# Tuning a nanobody against a halobacterial ester cyclase

The target is an ester cyclase from Halobacteria: MVTIGDENKELVRRVNDGLNEQSREVFAALHADDVVVHDGSEEIRGIDAALEHESELWTAFPDIHHTLETVLADGDEVAYRFTATGTHEGPFHGVPPTGRAFEITGHGSVRIEDGELAEVWLDYDALGMLRQLGVVDSPSE

The starting nanobody, numbered sequentially rather than by an antibody scheme: QVQLQESGGGLVQAGGSLRLSCAASGNTFRINIMGWYRQAPGKEREFVAAITSGGDTGYADSVKGRFTISRDNAKNTVYLQMNSLKPEDTAVYYCASIFGSYWGQGTQVTVSS

Predicted starting complex, target first:
Amino acid sequence: MVTIGDENKELVRRVNDGLNEQSREVFAALHADDVVVHDGSEEIRGIDAALEHESELWTAFPDIHHTLETVLADGDEVAYRFTATGTHEGPFHGVPPTGRAFEITGHGSVRIEDGELAEVWLDYDALGMLRQLGVVDSPSE
Amino acid sequence: QVQLQESGGGLVQAGGSLRLSCAASGNTFRINIMGWYRQAPGKEREFVAAITSGGDTGYADSVKGRFTISRDNAKNTVYLQMNSLKPEDTAVYYCASIFGSYWGQGTQVTVSS
């Protein structure tokens, strides 16, 4: 028996696949036009801004990859744990490419409305990423 | 909303020093990583230095050993002490939240030979 939770989890997996394929078309198809993304303390409003943000990541980390580890659904919400990897080969927020790789973990959740992601919350190890890329020094090293 | 305001820029001779300040106001509770960027005319904006709320620092290679970033969390203020200034340090310096969307308006630093 297929539940709404099963369908919602599959939607999140399709979004993840589209991110790994760096597909603007899939991203736009699976997010609401007025999507809101909470990237830690930052807020990104609307599909155009969200695509611009993803495009910057794809440029900075051409091999970026997101692995969904745990995916849980309850009603119109899906929560997930993920691992992200990439190699810093392009400019990123004014930081020139370091050539270093990163591997971090994070969590996210989404609210789904009419078969699209309407709101996204992401929290991930941004400090760990900066340390791995050499942008800031590790305190114990 | 967060507002960032830079101050301390100006004209200085090569070899001189300047101290930039960045006052943060508004809902700053969740801003953990702050930094400085600079942009010279006709060039792309480049990273200069970053500091975490815990005091860890990082610097671009071009400024290591000459610039020191620090912060006063009680005052929500980040500082950039710039020593041994060179003409190539001439730029508009921007305070920003690292990986974030908050930017100051910029302060001009001009280093004369």
């Amino acid at each position: 028996m297929v539940t709404i939770g099963d369908e919602n989890k599959e939607l999140v997996r399709r979004v993840n696949d589209g991110l790994n394929e760096q597909s603007r078309e899939v991203f736009a198809a699976l997010h609401a036009d007025d999507v809101v993304v909470h990237d830690g303390s930052e807020e990104i409003r609307g599909i155009d801004a969200a695509l611009e943000h993803e495009s910057e990541l794809w440029t900075a980390f051409p091999d970026i990859h997101h692995t969904l580890e745990t995916v849980l659904a309850d009603g119109d919400e899906v929560a997930y744990r993920f691992t992200a990897t990439g190699t810093h080969e392009g400019p990123f927020h004014g930081v020139p490419p370091t050539g270093r790789a990163f591997e971090i973990t994070g969590h996210g959740s989404v609210r789904i409305e009419d078969g699209e992601l309407a709101e996204v919350w992401l929290d991930y190890d941004a400090l760990g990423m900066l340390r791995q890329l050499g942008v800031v020094d590790s305190p114990s090293e | 909303q967060v507002q960032l305001q830079e101050s301390g820029g100006g004209l200085v001779q090569a070899g001189g020093s300047l101290r930039l300040s960045c006052a943060a106001s508004g809902n700053t509770f969740r801003i953990n990583i702050m930094g400085w960027y600079r942009q010279a005319p006709g060039k792309e904006r480049e990273f200069v230095a970053a500091i975490t709320s815990g005091g860890d620092t990082g610097y671009a290679d071009s400024v290591k050993g000459r610039f020191t970033i620090s912060r006063d969390n009680a005052k929500n203020t980040v500082y950039l002490q710039m020593n041994s200034l060179k003409p190539e340090d001439t730029a508009v310096y921007y305070c920003a939240s690292i990986f974030g969307s908050y930017w100051g308006q910029g302060t001009q630093v001009t280093v004369s030979s």

All structures and binding changes here are computational predictions, unconfirmed by measurement.

## 1. F99W

F99W improves predicted binding relative to the starting design. In the binder's CDR3 loop, phenylalanine rests against target residues F92, H93 and L130. Tryptophan keeps those partners, reaches the target's E42 with packing and a backbone hydrogen bond, and hydrogen-bonds to its Y124. The larger ring and its NH donor plausibly outweigh a lost hydrogen bond from binder Y37 to the target's H93 backbone. This becomes the working design.

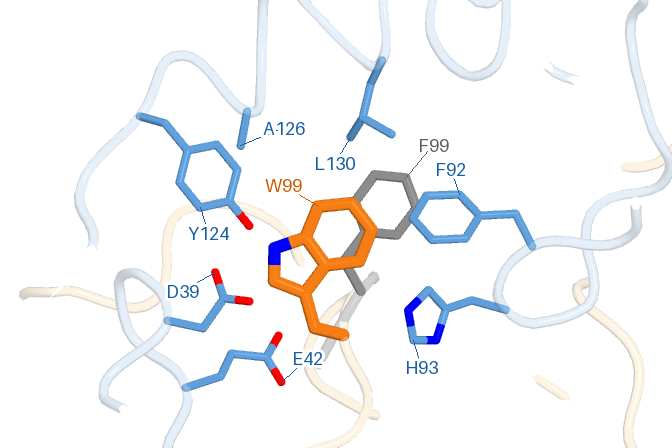
F99W near target E42, F92, H93 and Y124, with the old side chain gray, the new one orange and target residues blue. In every panel, a dashed line is a polar contact in that particular model; the description keeps to bonds found in a majority of the models.

## 2. D56S, T57D and Y102P

Under D56S, T57D and Y102P, predicted binding is far worse. Previously, binder D56 formed a salt bridge with target R131, T57 paired backbones with target D137, and Y102 leaned on target E42. The variant has no reliable pose, so any cause is a guess: serine removes the charge, aspartate brings two acids together, and proline constrains CDR3. None is kept.

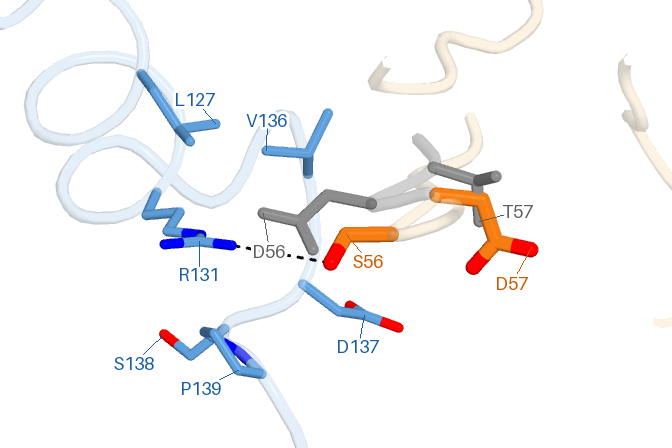
D56S and T57D beside target R131, V136 and D137.

## 3. R30G, S53R and T57Y

With R30G, S53R and T57Y installed, the nanobody is expected to bind about equally well. Binder positions 30 and 57 keep their backbone hydrogen bonds to target S41 and D137, respectively, and position 53 finds no lasting partner either way. Main-chain bonds can survive a change of side chain, which may explain the tolerance. The working design stays.

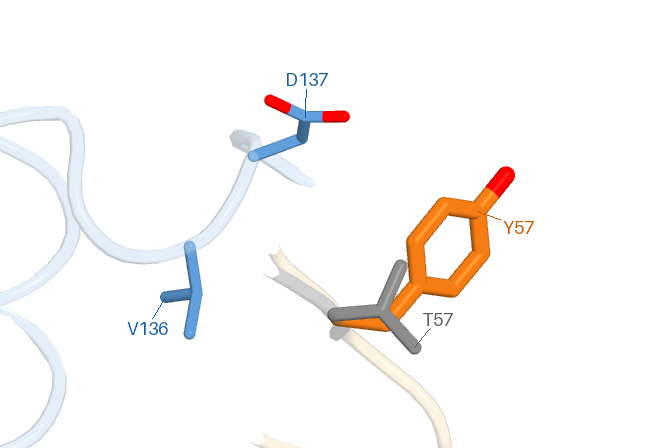
T57Y alongside target V136 and D137.

## 4. A50I

I'd call A50I a predicted winner. Alanine at this CDR2 position only grazes target V136, whereas isoleucine packs against target V135, probably filling space beside that nonpolar loop residue. Binder I33 also gains contact with target L127, and binder Y37 recovers its hydrogen bond to the target's H93 backbone. A50I is carried forward.

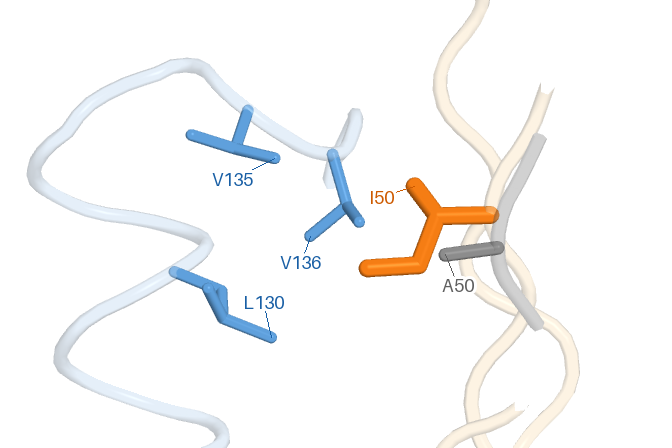
A50I near target L130, V135 and V136.

## 5. I50L, T52V and G58W

For I50L, T52V and G58W, the computed call is greatly weakened binding relative to the working design. There, I50 meets target V135, T52 lies against target L127 and V136, and G58 skims both valines. Tryptophan may be too bulky for glycine's place, but the variant cannot be placed with confidence, and either subtler mutation could contribute. All three are dropped.

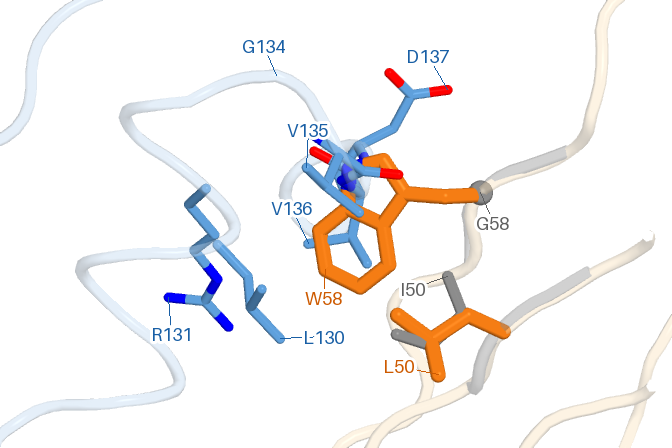
I50L and G58W laid onto the earlier design's pose, near target V135 and V136.

## 6. I31L

Under I31L, modelled binding is essentially unaffected. Isoleucine at this CDR1 position has no consistent contact, and leucine merely brushes target S41, while binder I33 loses its packing against target L127. Position 31 seems too peripheral for this swap to matter, and isoleucine stays.

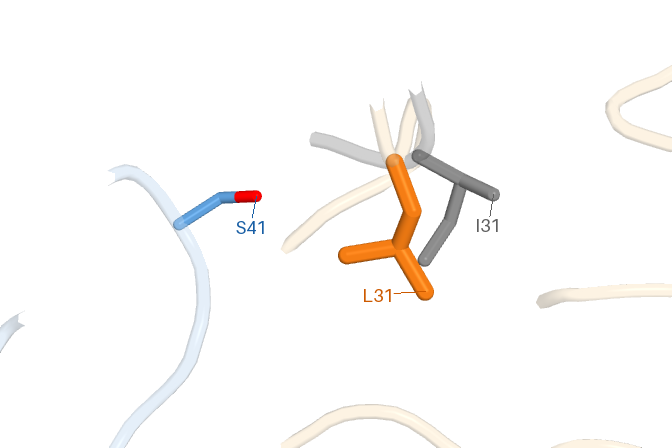
I31L next to target S41.

## 7. T52S, G58Y and Y102V

With T52S, G58Y and Y102V installed, the prediction is a far inferior binder, with no dependable pose. Serine lacks a methyl group that may help T52 pack against target L127 and V136. Tyrosine puts a large ring where glycine just reached the target's V135 and V136, so crowding is again a suspect. Binder Y102 had only a glancing contact with target S41 to lose. The variant is set aside.

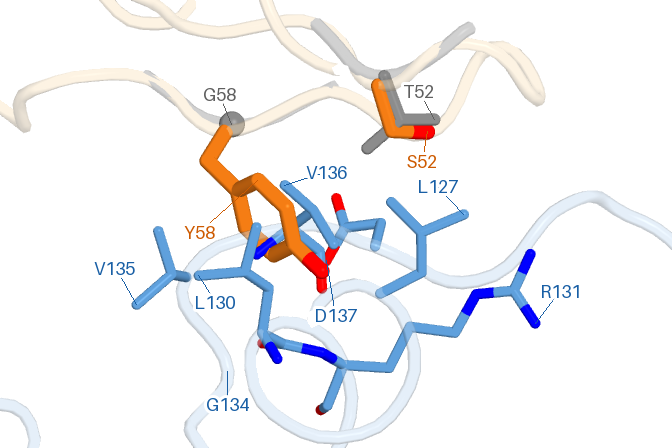
G58Y and T52S laid onto the earlier design's pose, near target L127, V135 and V136.

## 8. I50N

I'd call I50N a heavy loser for predicted binding. Isoleucine offered target V135 a hydrocarbon surface, and with asparagine no convincing complex emerges. The two are broadly similar in size, so polarity is the likely problem: an amide is costly to bury without hydrogen-bond partners. I50 remains.

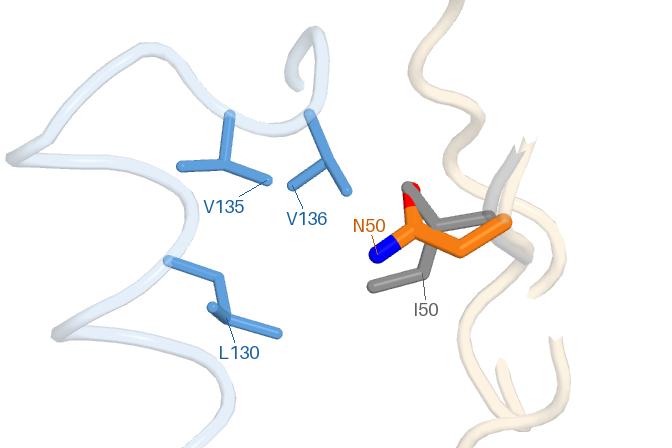
I50N laid onto the earlier design's pose, beside target L130, V135 and V136.

## 9. W99F

W99F leaves computed binding about unchanged relative to the working design. Both rings contact target F92 and H93, but phenylalanine trades the target's E42 for its helix residues A126 and L130. Elsewhere, gains such as binder I98's backbone hydrogen bond to target H93 accompany losses such as binder S97's bond to E42. Tryptophan's earlier advantage apparently fades once I50 is present. W99 stays in the working design.

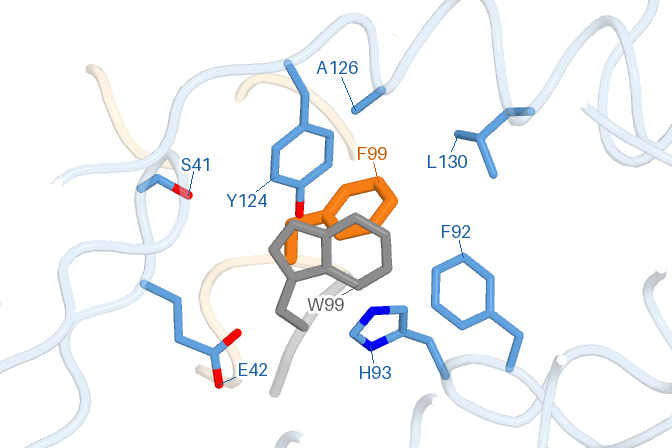
W99F among target E42, F92, H93, A126 and L130.

## 10. D56K

Under D56K, binding is predicted to be much worse. The binder's aspartate forms a salt bridge with target R131 and nestles against target V136 and P139. The lysine variant has no trustworthy pose, most likely because an attraction to arginine becomes a repulsion. This single mutation argues for keeping the acid, and D56 is retained.

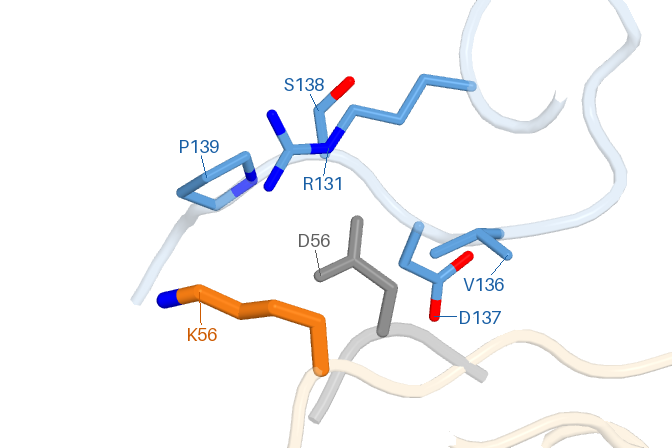
D56K near target R131, V136 and P139.

## 11. R30G, I33V and W99L

With R30G, I33V and W99L installed, the nanobody is expected to be a much poorer binder. Position 30 still only grazes target S41. Valine at 33 keeps the target's L130 but loses its A126 and L127, and leucine at 99 keeps the target's H93 but loses its E42 and F92. The pose shifts, and binder S97 and G100 lose hydrogen bonds to E42. Shrinking two packing residues together probably leaves too little support. Nothing is kept.

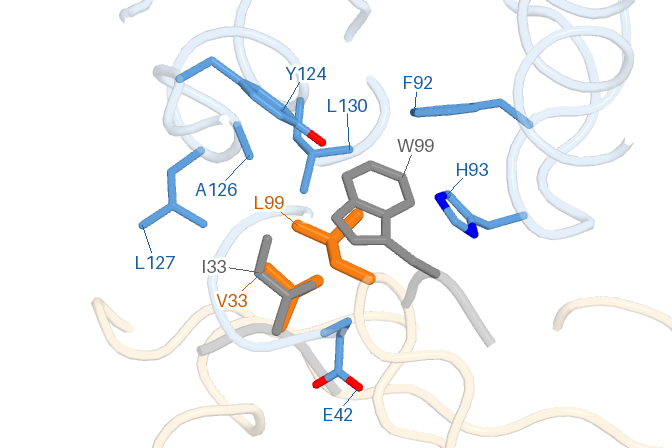
W99L and I33V with target F92, H93, A126, L127 and L130.

## 12. R30G, I98V and W99F

I'd call R30G, I98V and W99F a winning combination in the predictions. Position 30 remains marginal beside target S41. Where I98 only brushed the target, V98 packs against its H93 and makes a backbone hydrogen bond to it. F99 again exchanges target E42 for A126 and L130, and binder F47 trades packing against target G94 for P96.

W99F alone was neutral and also produced that backbone bond, so valine's closer fit is a tempting explanation, though no variant isolates it. All three mutations are carried forward.

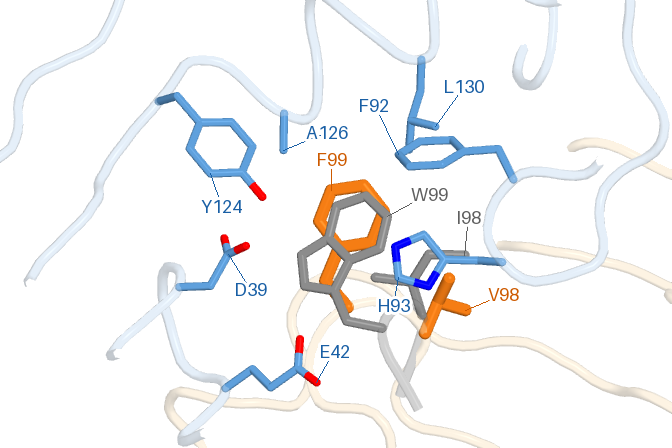
W99F and I98V near target E42, F92, H93 and L130.

## 13. F99I

F99I sharply weakens predicted binding relative to the working design. Phenylalanine spans target F92, H93, A126 and L130, while isoleucine holds only H93. Binder S101 also loses its hydrogen bond to target E42. Being hydrophobic seems insufficient here: bridging the target's loop and helix probably takes a broad aromatic ring. F99 stays.

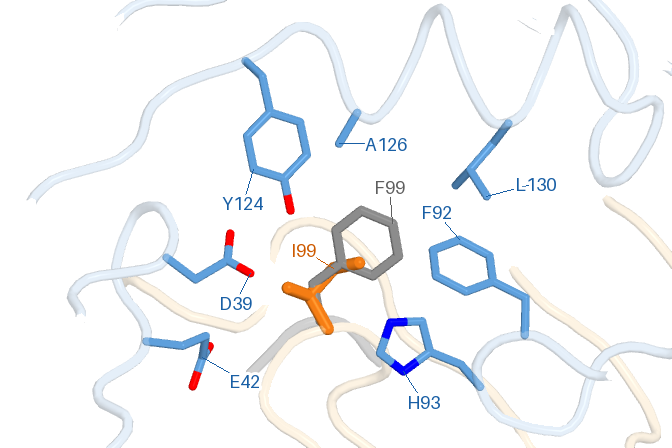
F99I among target F92, H93, A126 and L130.

## 14. I50R

Under I50R, computed binding is far worse, and no well-defined pose remains. A compact side chain that fitted against target V135 gives way to a long, charged one. As with asparagine, this nonpolar patch appears to reject a polar group, and arginine's length may add crowding. The mutation is discarded.

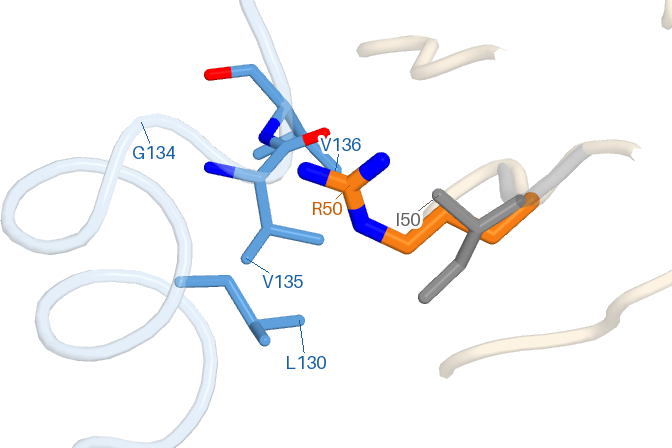
I50R laid onto the earlier design's pose, near target L130, V135 and V136.

## 15. S53I, G54L and T57Q

With S53I, G54L and T57Q installed, the nanobody is predicted to be a superior binder. In CDR2, position 53 goes from no stable contact to a light touch on target L127. Glycine at 54 hardly reached target P139, whereas leucine settles against L127. Q57 preserves the backbone pairing with target D137. Covering the helix's leucine with nonpolar side chains is a plausible source of the gain, although the mutations are only tested together. All three are kept.

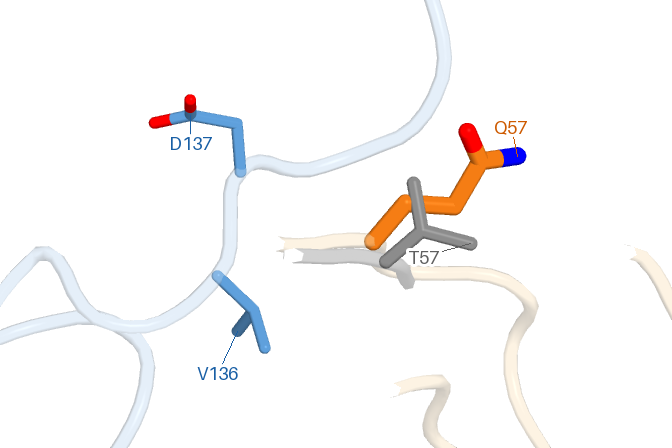
T57Q beside target V136 and D137.

## 16. I33L, I50W and F99N

I'd call I33L, I50W and F99N a big predicted loss. They disturb three packing sites at once: I33 against target L127 and L130, I50 against target V135, and F99 between the target's loop and helix. Losing the ring at 99 and overfilling position 50 are reasonable suspects, but without a credible pose the contacts cannot say. The working design stands.

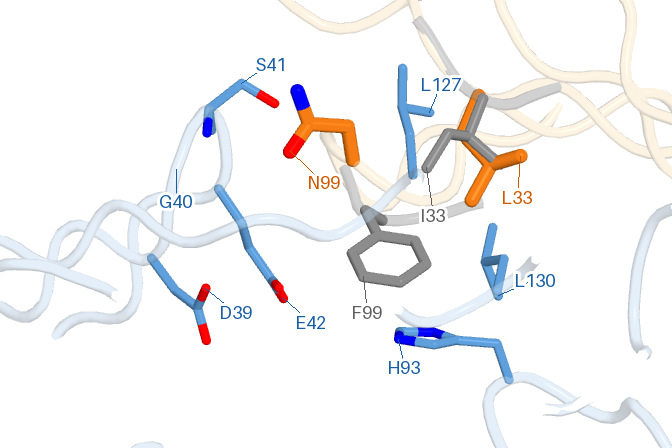
F99N and I33L laid onto the earlier design's pose, near target E42, H93, L127 and L130.

## 17. G30T, L54W and G58F

For G30T, L54W and G58F, the computed call is much weaker binding than the working design's. Beforehand, G30 skims target S41, L54 rests on target L127, and G58 just reaches target V135 and V136. The variant's placement is uncertain. Another ring at 58 suggests crowding, though tryptophan at 54 could also be too large. None is adopted.

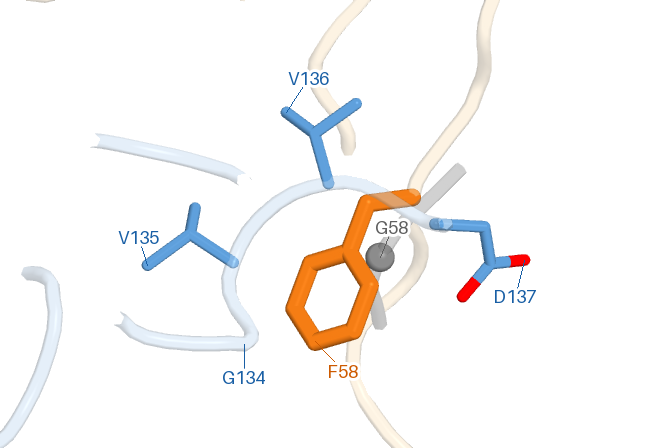
G58F beside target G134, V135, V136 and D137.

## The final design

The best design overall is variant 15: QVQLQESGGGLVQAGGSLRLSCAASGNTFGINIMGWYRQAPGKEREFVAIITILGDQGYADSVKGRFTISRDNAKNTVYLQMNSLKPEDTAVYYCASVFGSYWGQGTQVTVSS

It carries R30G, A50I, S53I, G54L, T57Q and I98V, with position 99 back at phenylalanine. It is predicted to bind far better than the starting nanobody, and its interface is modelled with confidence.

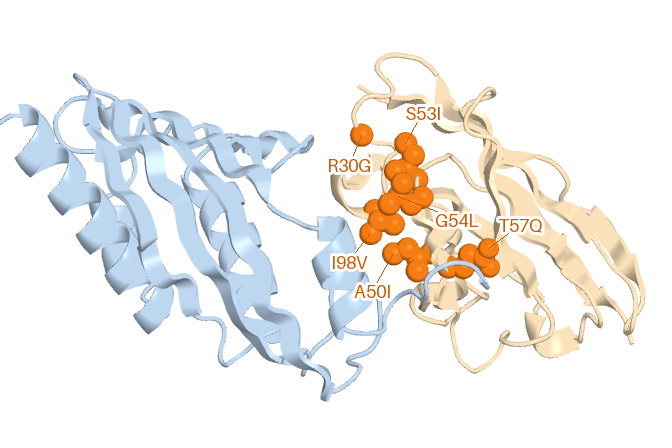
The final complex, with the target pale blue, the binder pale orange and side chains that differ from the start as orange spheres.

## What this target wants from a binder

The predictions favor nonpolar coverage of the target's helix at A126, L127 and L130 and its loop at V135 and V136. Binder I33, T52 and L54 share that work with I50, whose isoleucine suits target V135. At binder position 99 they favor an aromatic ring, phenylalanine or tryptophan, against target F92 and H93. Nearby, binder V98 meets H93, and framework residue F47 covers target V95 and P96.

Among polar contacts, they favor an acid at binder position 56, facing target R131. Hydrogen bonds link binder Y37 to the target's H93 backbone and binder S101 to its E42. Position 57 holds target D137 through the backbone and accommodates threonine, tyrosine or glutamine.

The predictions argue against lysine at binder position 56, polar or charged residues at 50, and smaller, nonaromatic side chains at 99. Large rings at 58 also look risky, although they only ever appear alongside other mutations.